# Designing a minibinder against an ArsR/SmtB family transcription factor

The surface covered by this binder was mostly helical and came from both ends of the target chain, mixing hydrophobic side chains with charged and polar ones. The target was an ArsR/SmtB family transcription factor from Xanthovirga aplysinae, and the 87-residue minibinder met it with helices 1 and 3. All structures and outcomes here came from computational prediction, not from an assay.

Target sequence: MDRLEFQAEFCKCLSDQTRIRMFELLLKNKRMQVSAFQEELQIPQSKTSRHLIYMKNIRVMKAEQDGNAVFYFLNPEYLQLAKDIFRAFKKFEQKQLAK

Starting binder: SAQELFNKVDELFEKILDLFKQVLKIKESGEGDEKKIEELIKKMKKTLKEIKKYKKKFEKESKDKEGINDLALKVKMSEFALYLLEN

Co-folded model of the target and the binder:
Amino acid sequence: MDRLEFQAEFCKCLSDQTRIRMFELLLKNKRMQVSAFQEELQIPQSKTSRHLIYMKNIRVMKAEQDGNAVFYFLNPEYLQLAKDIFRAFKKFEQKQLAK
Amino acid sequence: SAQELFNKVDELFEKILDLFKQVLKIKESGEGDEKKIEELIKKMKKTLKEIKKYKKKFEKESKDKEGINDLALKVKMSEFALYLLEN
């Protein structure tokens, strides 16, 4: 996946409030289990898993197994690009509110 | 139906993101095809007007707050994509 494809896919990713929250949670936490996302976001496991799988498939996140648990974390390959886009988006939102 | 209106916005949102990617590719190529870029941006702006039209129809037919918020976010993301291309 090249940089331009990731940029477009990440904008699509951020078109869902739950996925924005999941991204923000992993900016604060190094890695999280599915159950931690469920607790923080108050959503069912099936919805949580669908979002995480989607975000993994477009390479926003990666998953790793540690014992019997699966942890999700932000993909280091695209981490800086994702942060830059997200920062620009938040700045854009602030400019719209000032109008 | 409300579901059909929601799906129509999703379809239009996919279209506007595809147009966004096309503009990015032309800008990366360095060919400086400004007329093509302007044409694609005009199409994005037209598509955004349609998204807003169907979003308003959805809001009139549905009390689904989560759905309303989802469509509002697609509008905001479409506006952000245009902002990135023009700034």

Each trial modified the best design so far and was compared with it.

## Trial 1: Y83K

Y83K left predicted affinity about the same and was not kept. On helix 3, binder Tyr83 had rested against target Phe92 and hydrogen-bonded to target Lys95. Lysine kept only the Phe92 contact. Small gains elsewhere, including a salt bridge from binder Glu66 to target Lys47, may have compensated.

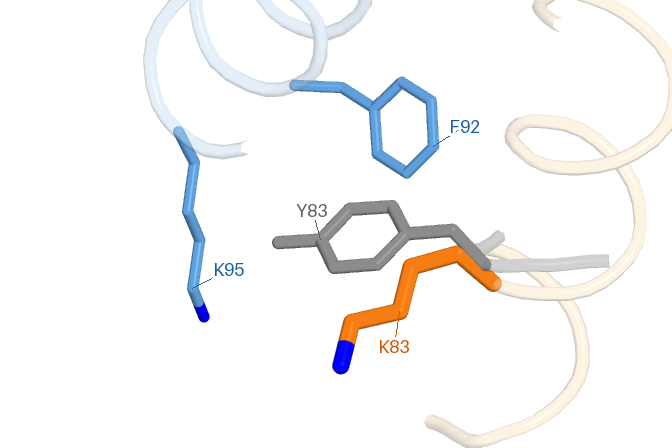
Y83K beside target Phe92 and Lys95, with the old side chain in gray, the new one in orange and target residues in blue. In every panel, a dashed line is a polar contact in that particular model; a bond that most other predictions lack is treated as absent in the text.

## Trial 2: E28M+L73K+F80P

With E28M+L73K+F80P, predicted affinity fell sharply, and the variant was dropped. No reliable binding arrangement emerged. Binder Glu28 had touched target Leu4, binder Leu73 had covered target Ser15, Asp16, Gln17 and Ile20, and binder Phe80 had sat among target Cys11, Ile85, Ala88, Phe89 and Phe92. Burying a lysine or putting proline in helix 3 could each be costly, but their effects were not separated.

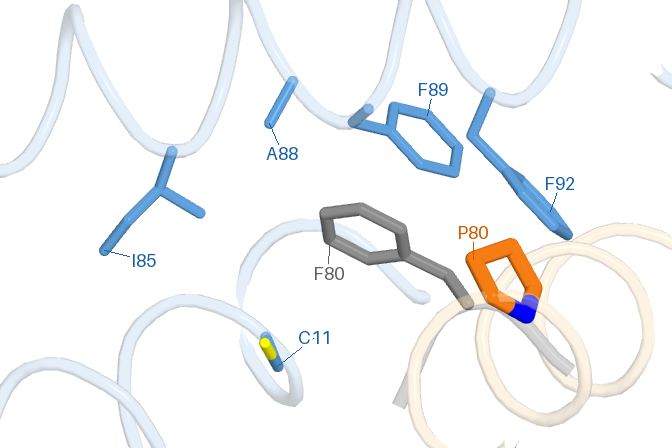
F80P, laid onto the earlier design's pose, with target Cys11, Ile85, Ala88, Phe89 and Phe92.

## Trial 3: K21V

K21V made no appreciable difference to predicted affinity and was set aside. On helix 1, binder Lys21 had lain against target Ala8, whereas the shorter valine only grazed target Leu4 and Ala8. Close packing here seemed dispensable.

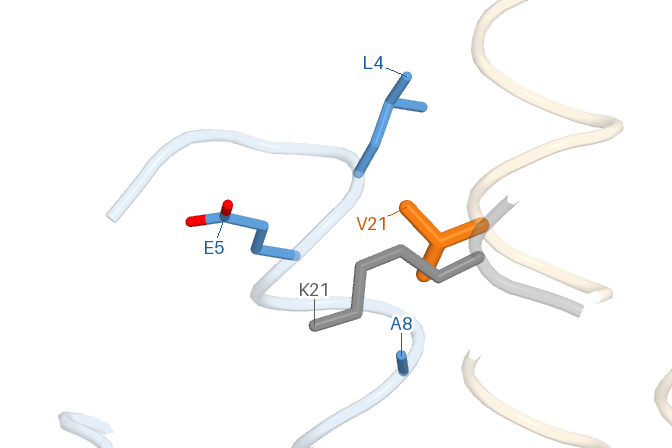
K21V near target Leu4, Glu5 and Ala8.

## Trial 4: E28N

After E28N, the modelled interaction was about as strong as before, so glutamate stayed. Both side chains touched target Leu4 from helix 1, suggesting that this contact did not need a negative charge.

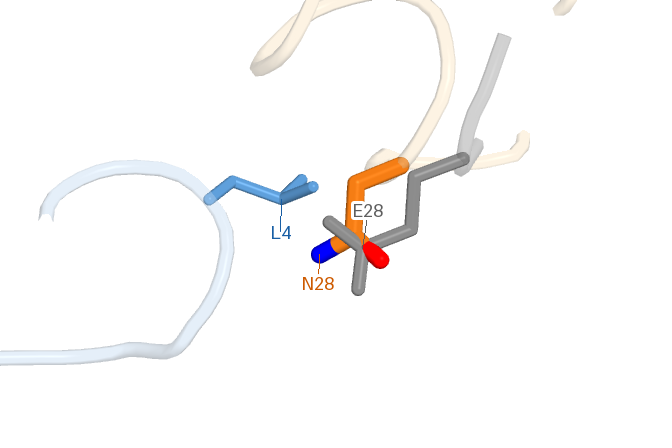
E28N next to target Leu4.

## Trial 5: E14D+K74L+Y83R

Predicted affinity held steady with E14D+K74L+Y83R, which was not adopted. Binder Asp14 preserved the salt bridge to target Lys12, and binder Leu74, like the lysine, only brushed target Ser15. Binder Arg83 kept contact with target Phe92 but replaced the hydrogen bond to target Lys95 with a nearby like charge. Together these changes were tolerated.

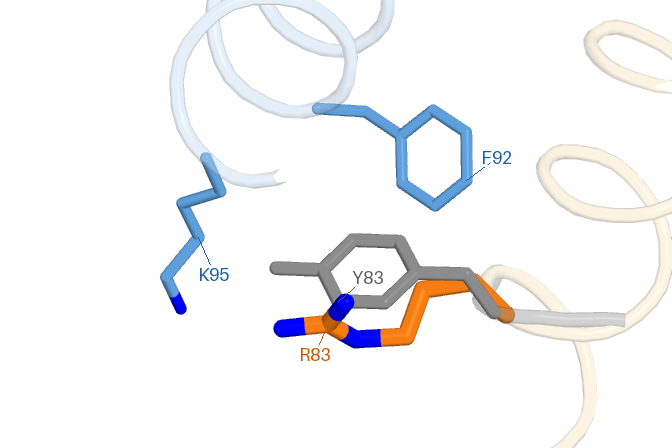
Y83R with target Phe92 and Lys95.

## Trial 6: K25R+K74V+F80K

K25R+K74V+F80K made the modelled interaction far weaker and was discarded. The binder could not be placed with confidence. Its Lys25 and Lys74 had only skimmed target Leu4 and Ser15, respectively, while its Phe80 had filled a hydrophobic pocket. A charge in that pocket was the likeliest cause, though it was not tested alone.

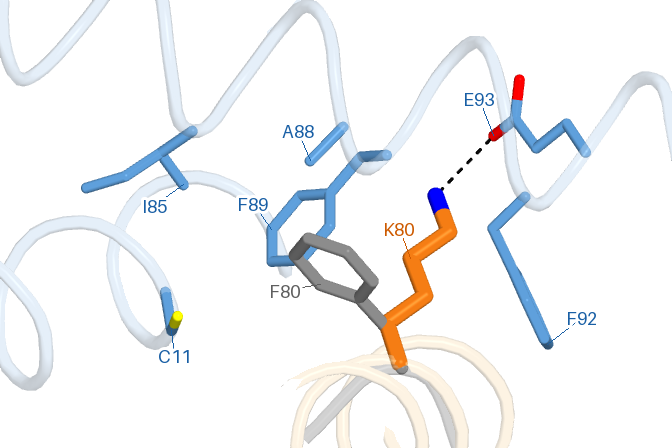
F80K with target Cys11, Ile85, Ala88, Phe89, Phe92 and Glu93.

## Trial 7: K25R

K25R alone increased predicted affinity and gave a new best design. On helix 1, arginine turned a glancing contact with target Leu4 into real packing and formed a salt bridge with target Asp2, in a loop. Its longer reach and broad charged group probably allowed both. Trial 6's loss therefore pointed to the other substitutions.

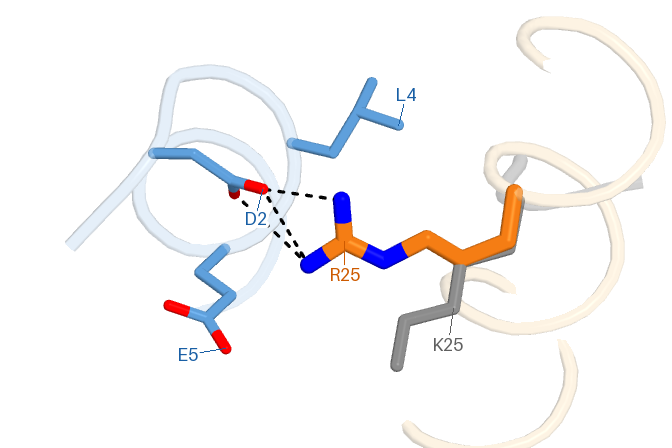
K25R with target Asp2, Leu4 and Glu5.

## Trial 8: K21V+N69E+K76Y

Predicted affinity decreased steeply with K21V+N69E+K76Y, and the set was rejected. Binder Val21 again made only faint contact, and position 69 had no consistent partner before or after. Binder Lys76 had lain against target Phe89 and formed a salt bridge with target Glu93. Tyrosine gave up the bridge but added contact with target Phe92 and Gln96 and a hydrogen bond to the Glu93 backbone. Binder Leu24 also lost target Gln7. These contacts did not clearly explain so large a drop.

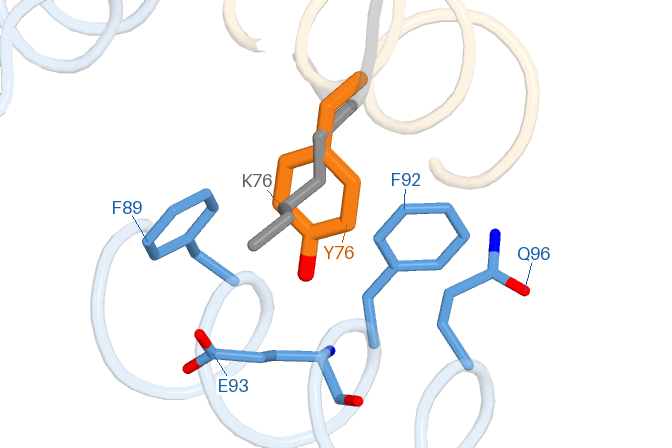
K76Y with target Phe89, Phe92, Glu93 and Gln96.

## Trial 9: M77V

The modelled interaction got stronger with M77V, which was carried forward. On helix 3, binder Met77 had touched target Cys11, Leu14 and Phe89. Valine retained these and added target Ser15. A compact, less flexible side chain may have fitted this largely nonpolar spot more snugly.

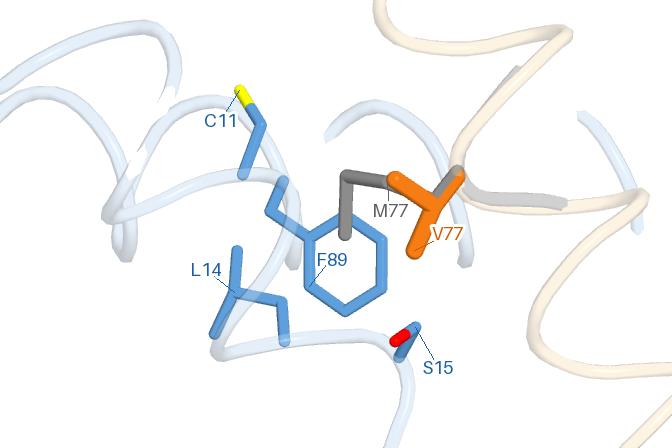
M77V among target Cys11, Leu14, Ser15 and Phe89.

## Trial 10: K76F

K76F left predicted affinity essentially unchanged and was not kept. The ring spread over target Phe89, Phe92, Glu93 and Gln96, perhaps offsetting the lost salt bridge to Glu93 and binder Glu79's lost hydrogen bond to Gln96. Losing that bridge was thus unlikely to explain trial 8 by itself.

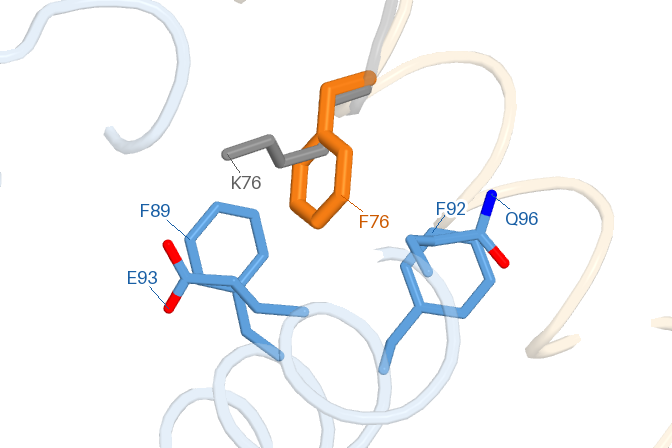
K76F with target Phe89, Phe92, Glu93 and Gln96.

## Trial 11: K21R

Predicted affinity neither rose nor fell appreciably with K21R, so lysine remained. In the best design so far, binder Lys21 touched target Ala8 and formed a salt bridge with target Glu5. Arginine kept the Ala8 contact and paired with target Glu9 instead, apparently an even exchange.

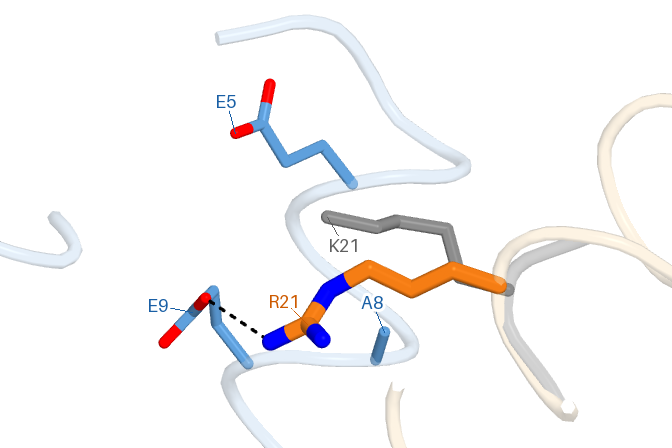
K21R near target Glu5, Ala8 and Glu9.

## Trial 12: F80M

F80M caused a large fall in predicted affinity and was dropped. Methionine touched the same pocket residues as phenylalanine, so the contacts there did not explain the result. A flexible chain probably filled the space less well than a flat ring. Elsewhere, binder Arg25 lost its salt bridge to target Asp2, and binder Tyr83 its hydrogen bond to target Lys95.

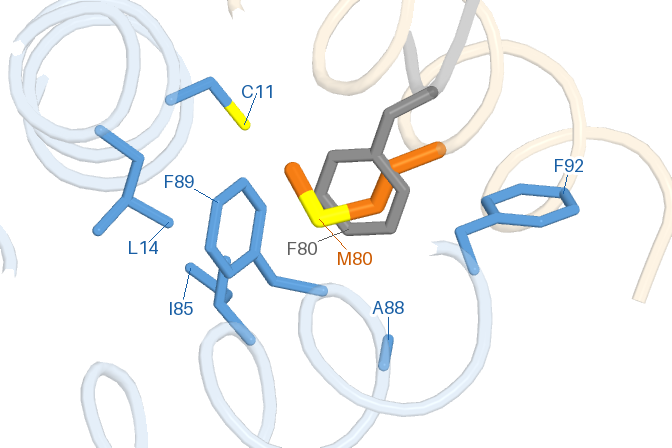
F80M among target Cys11, Leu14, Ile85, Ala88, Phe89 and Phe92.

## Trial 13: F80N

The modelled interaction became much weaker with F80N, which was also discarded. Asparagine hydrogen-bonded to target Glu93 but kept only target Phe89 from the original pocket contacts. Binder Lys76 and Val77 both lost touch with Phe89. A small polar group seemed a poor replacement for the buried ring.

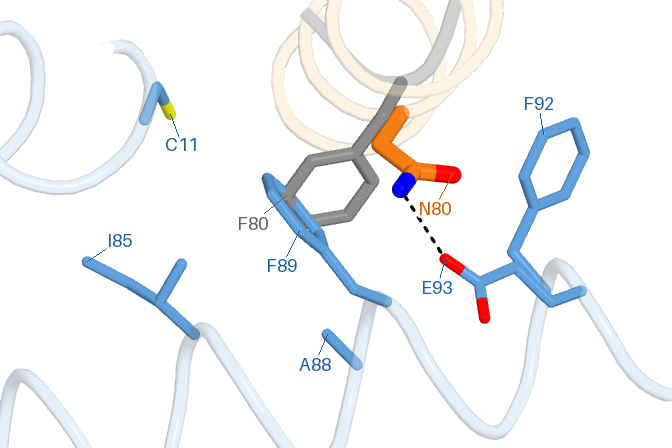
F80N with target Cys11, Ile85, Ala88, Phe89, Phe92 and Glu93.

## Trial 14: E28A

E28A had little effect on predicted affinity and was not retained. Alanine scarcely reached target Leu4, and binder Leu24 and Arg25 also lost their packing against it. The Leu4 contacts apparently contributed little, hinting that Arg25's benefit came more from its salt bridge.

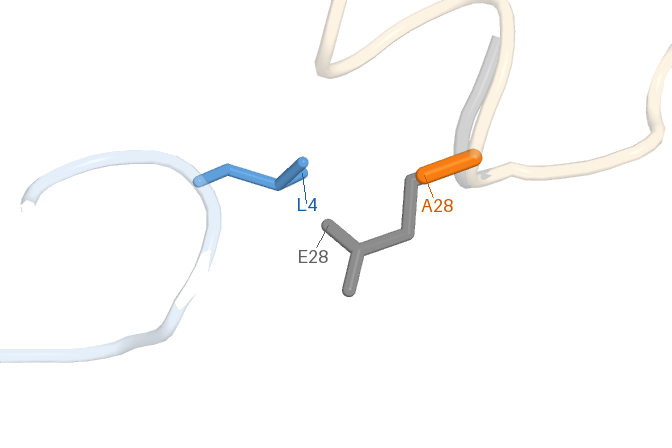
E28A next to target Leu4.

## Trial 15: F13L+L17I+D70N

Predicted affinity rose with F13L+L17I+D70N, and all three were kept. On helix 1, binder Leu13 only grazed target Lys12 and Ser15, where phenylalanine had packed, while binder Ile17 kept target Lys12 and added target Ala8. On helix 3, binder Asp70 had merely brushed target Ser15, but asparagine, whose amide can donate hydrogen bonds, bonded to the backbone of target Gln17.

Binder Lys74 also gained a hydrogen bond to the target Ser15 backbone, and binder Leu73 reached target Phe89. Helix 3 may have seated more closely, but no single substitution could be credited.

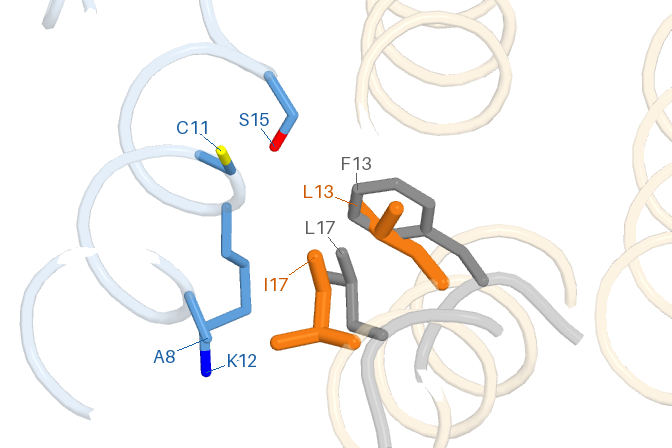
L17I and F13L with target Ala8, Cys11, Lys12 and Ser15.

## Trial 16: E79N

With E79N, the strength of the modelled interaction hardly moved, and glutamate stayed. Both side chains lay against target Phe92 from helix 3, although binder Lys76 lost its contact with that ring. The charge at position 79 appeared unnecessary.

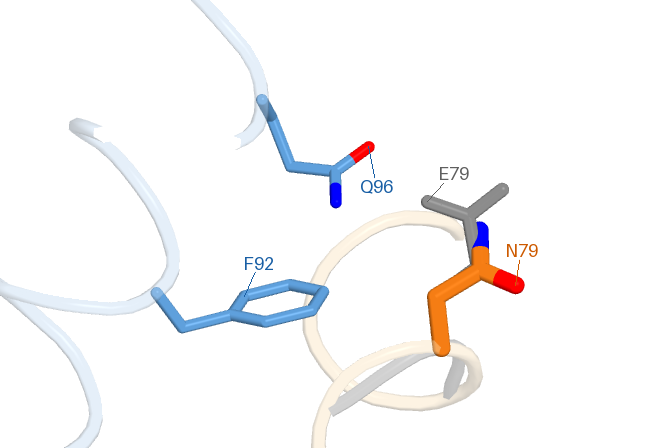
E79N near target Phe92 and Gln96.

## Trial 17: L13R

L13R decreased predicted affinity and was rejected. Arginine pressed against target Ser15, which leucine had only skimmed. However, binder Asn70 lost its hydrogen bond to the target Gln17 backbone, binder Phe20 lost target Ala8, and binder Leu73 lost target Leu14. A long, positive side chain near target Lys12 may have disturbed the fit.

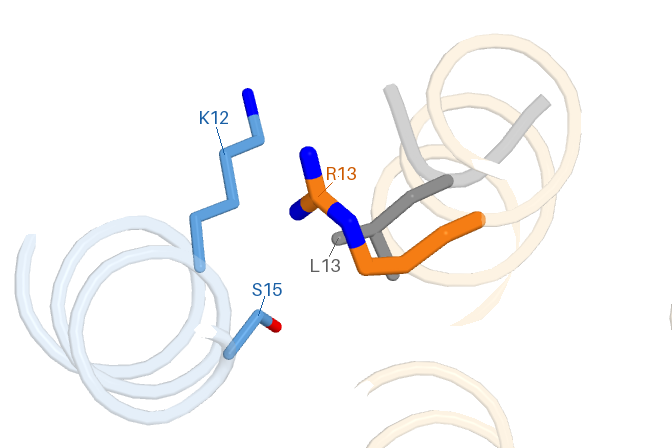
L13R beside target Lys12 and Ser15.

## The final design and what this target wants

The best design overall came from trial 15 and carried F13L+L17I+K25R+D70N+M77V. Its predicted affinity was far higher than that of the starting binder, and its interface was modelled with confidence.

Final binder: SAQELFNKVDELLEKIIDLFKQVLRIKESGEGDEKKIEELIKKMKKTLKEIKKYKKKFEKESKDKEGINNLALKVKVSEFALYLLEN

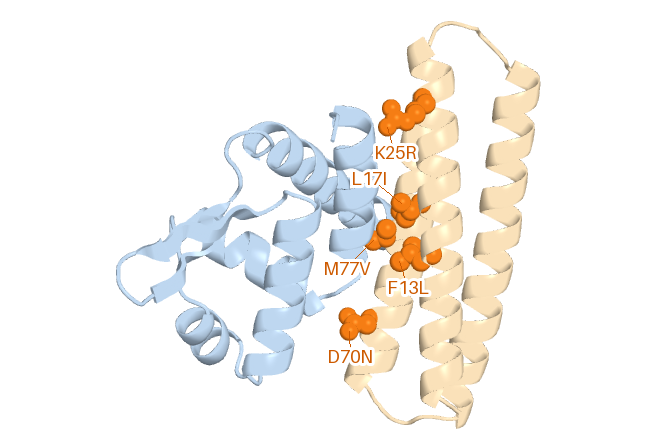
The whole final complex, with the target in pale blue, the binder in pale orange and side chains that differ from the start as orange spheres.

The predictions favored a hydrophobic core on binder helix 3. Position 80 did best with phenylalanine in the pocket formed by target Cys11, Ile85, Ala88, Phe89 and Phe92, and position 77 preferred compact valine to methionine. Binder Leu73 made broad contact beside them, though it was never changed alone.

Around that core, the predictions favored binder Arg25 paired with target Asp2. They also favored binder Leu13, Ile17 and Asn70 as a set, which brought hydrogen bonds to the target backbone. Binder positions 21, 28, 79 and 83 tolerated other side chains, and position 76 accepted lysine or phenylalanine. The changes to avoid were arginine at position 13, the K21V+N69E+K76Y combination and, above all, replacing the ring at position 80 with a flexible, polar, charged or helix-breaking residue.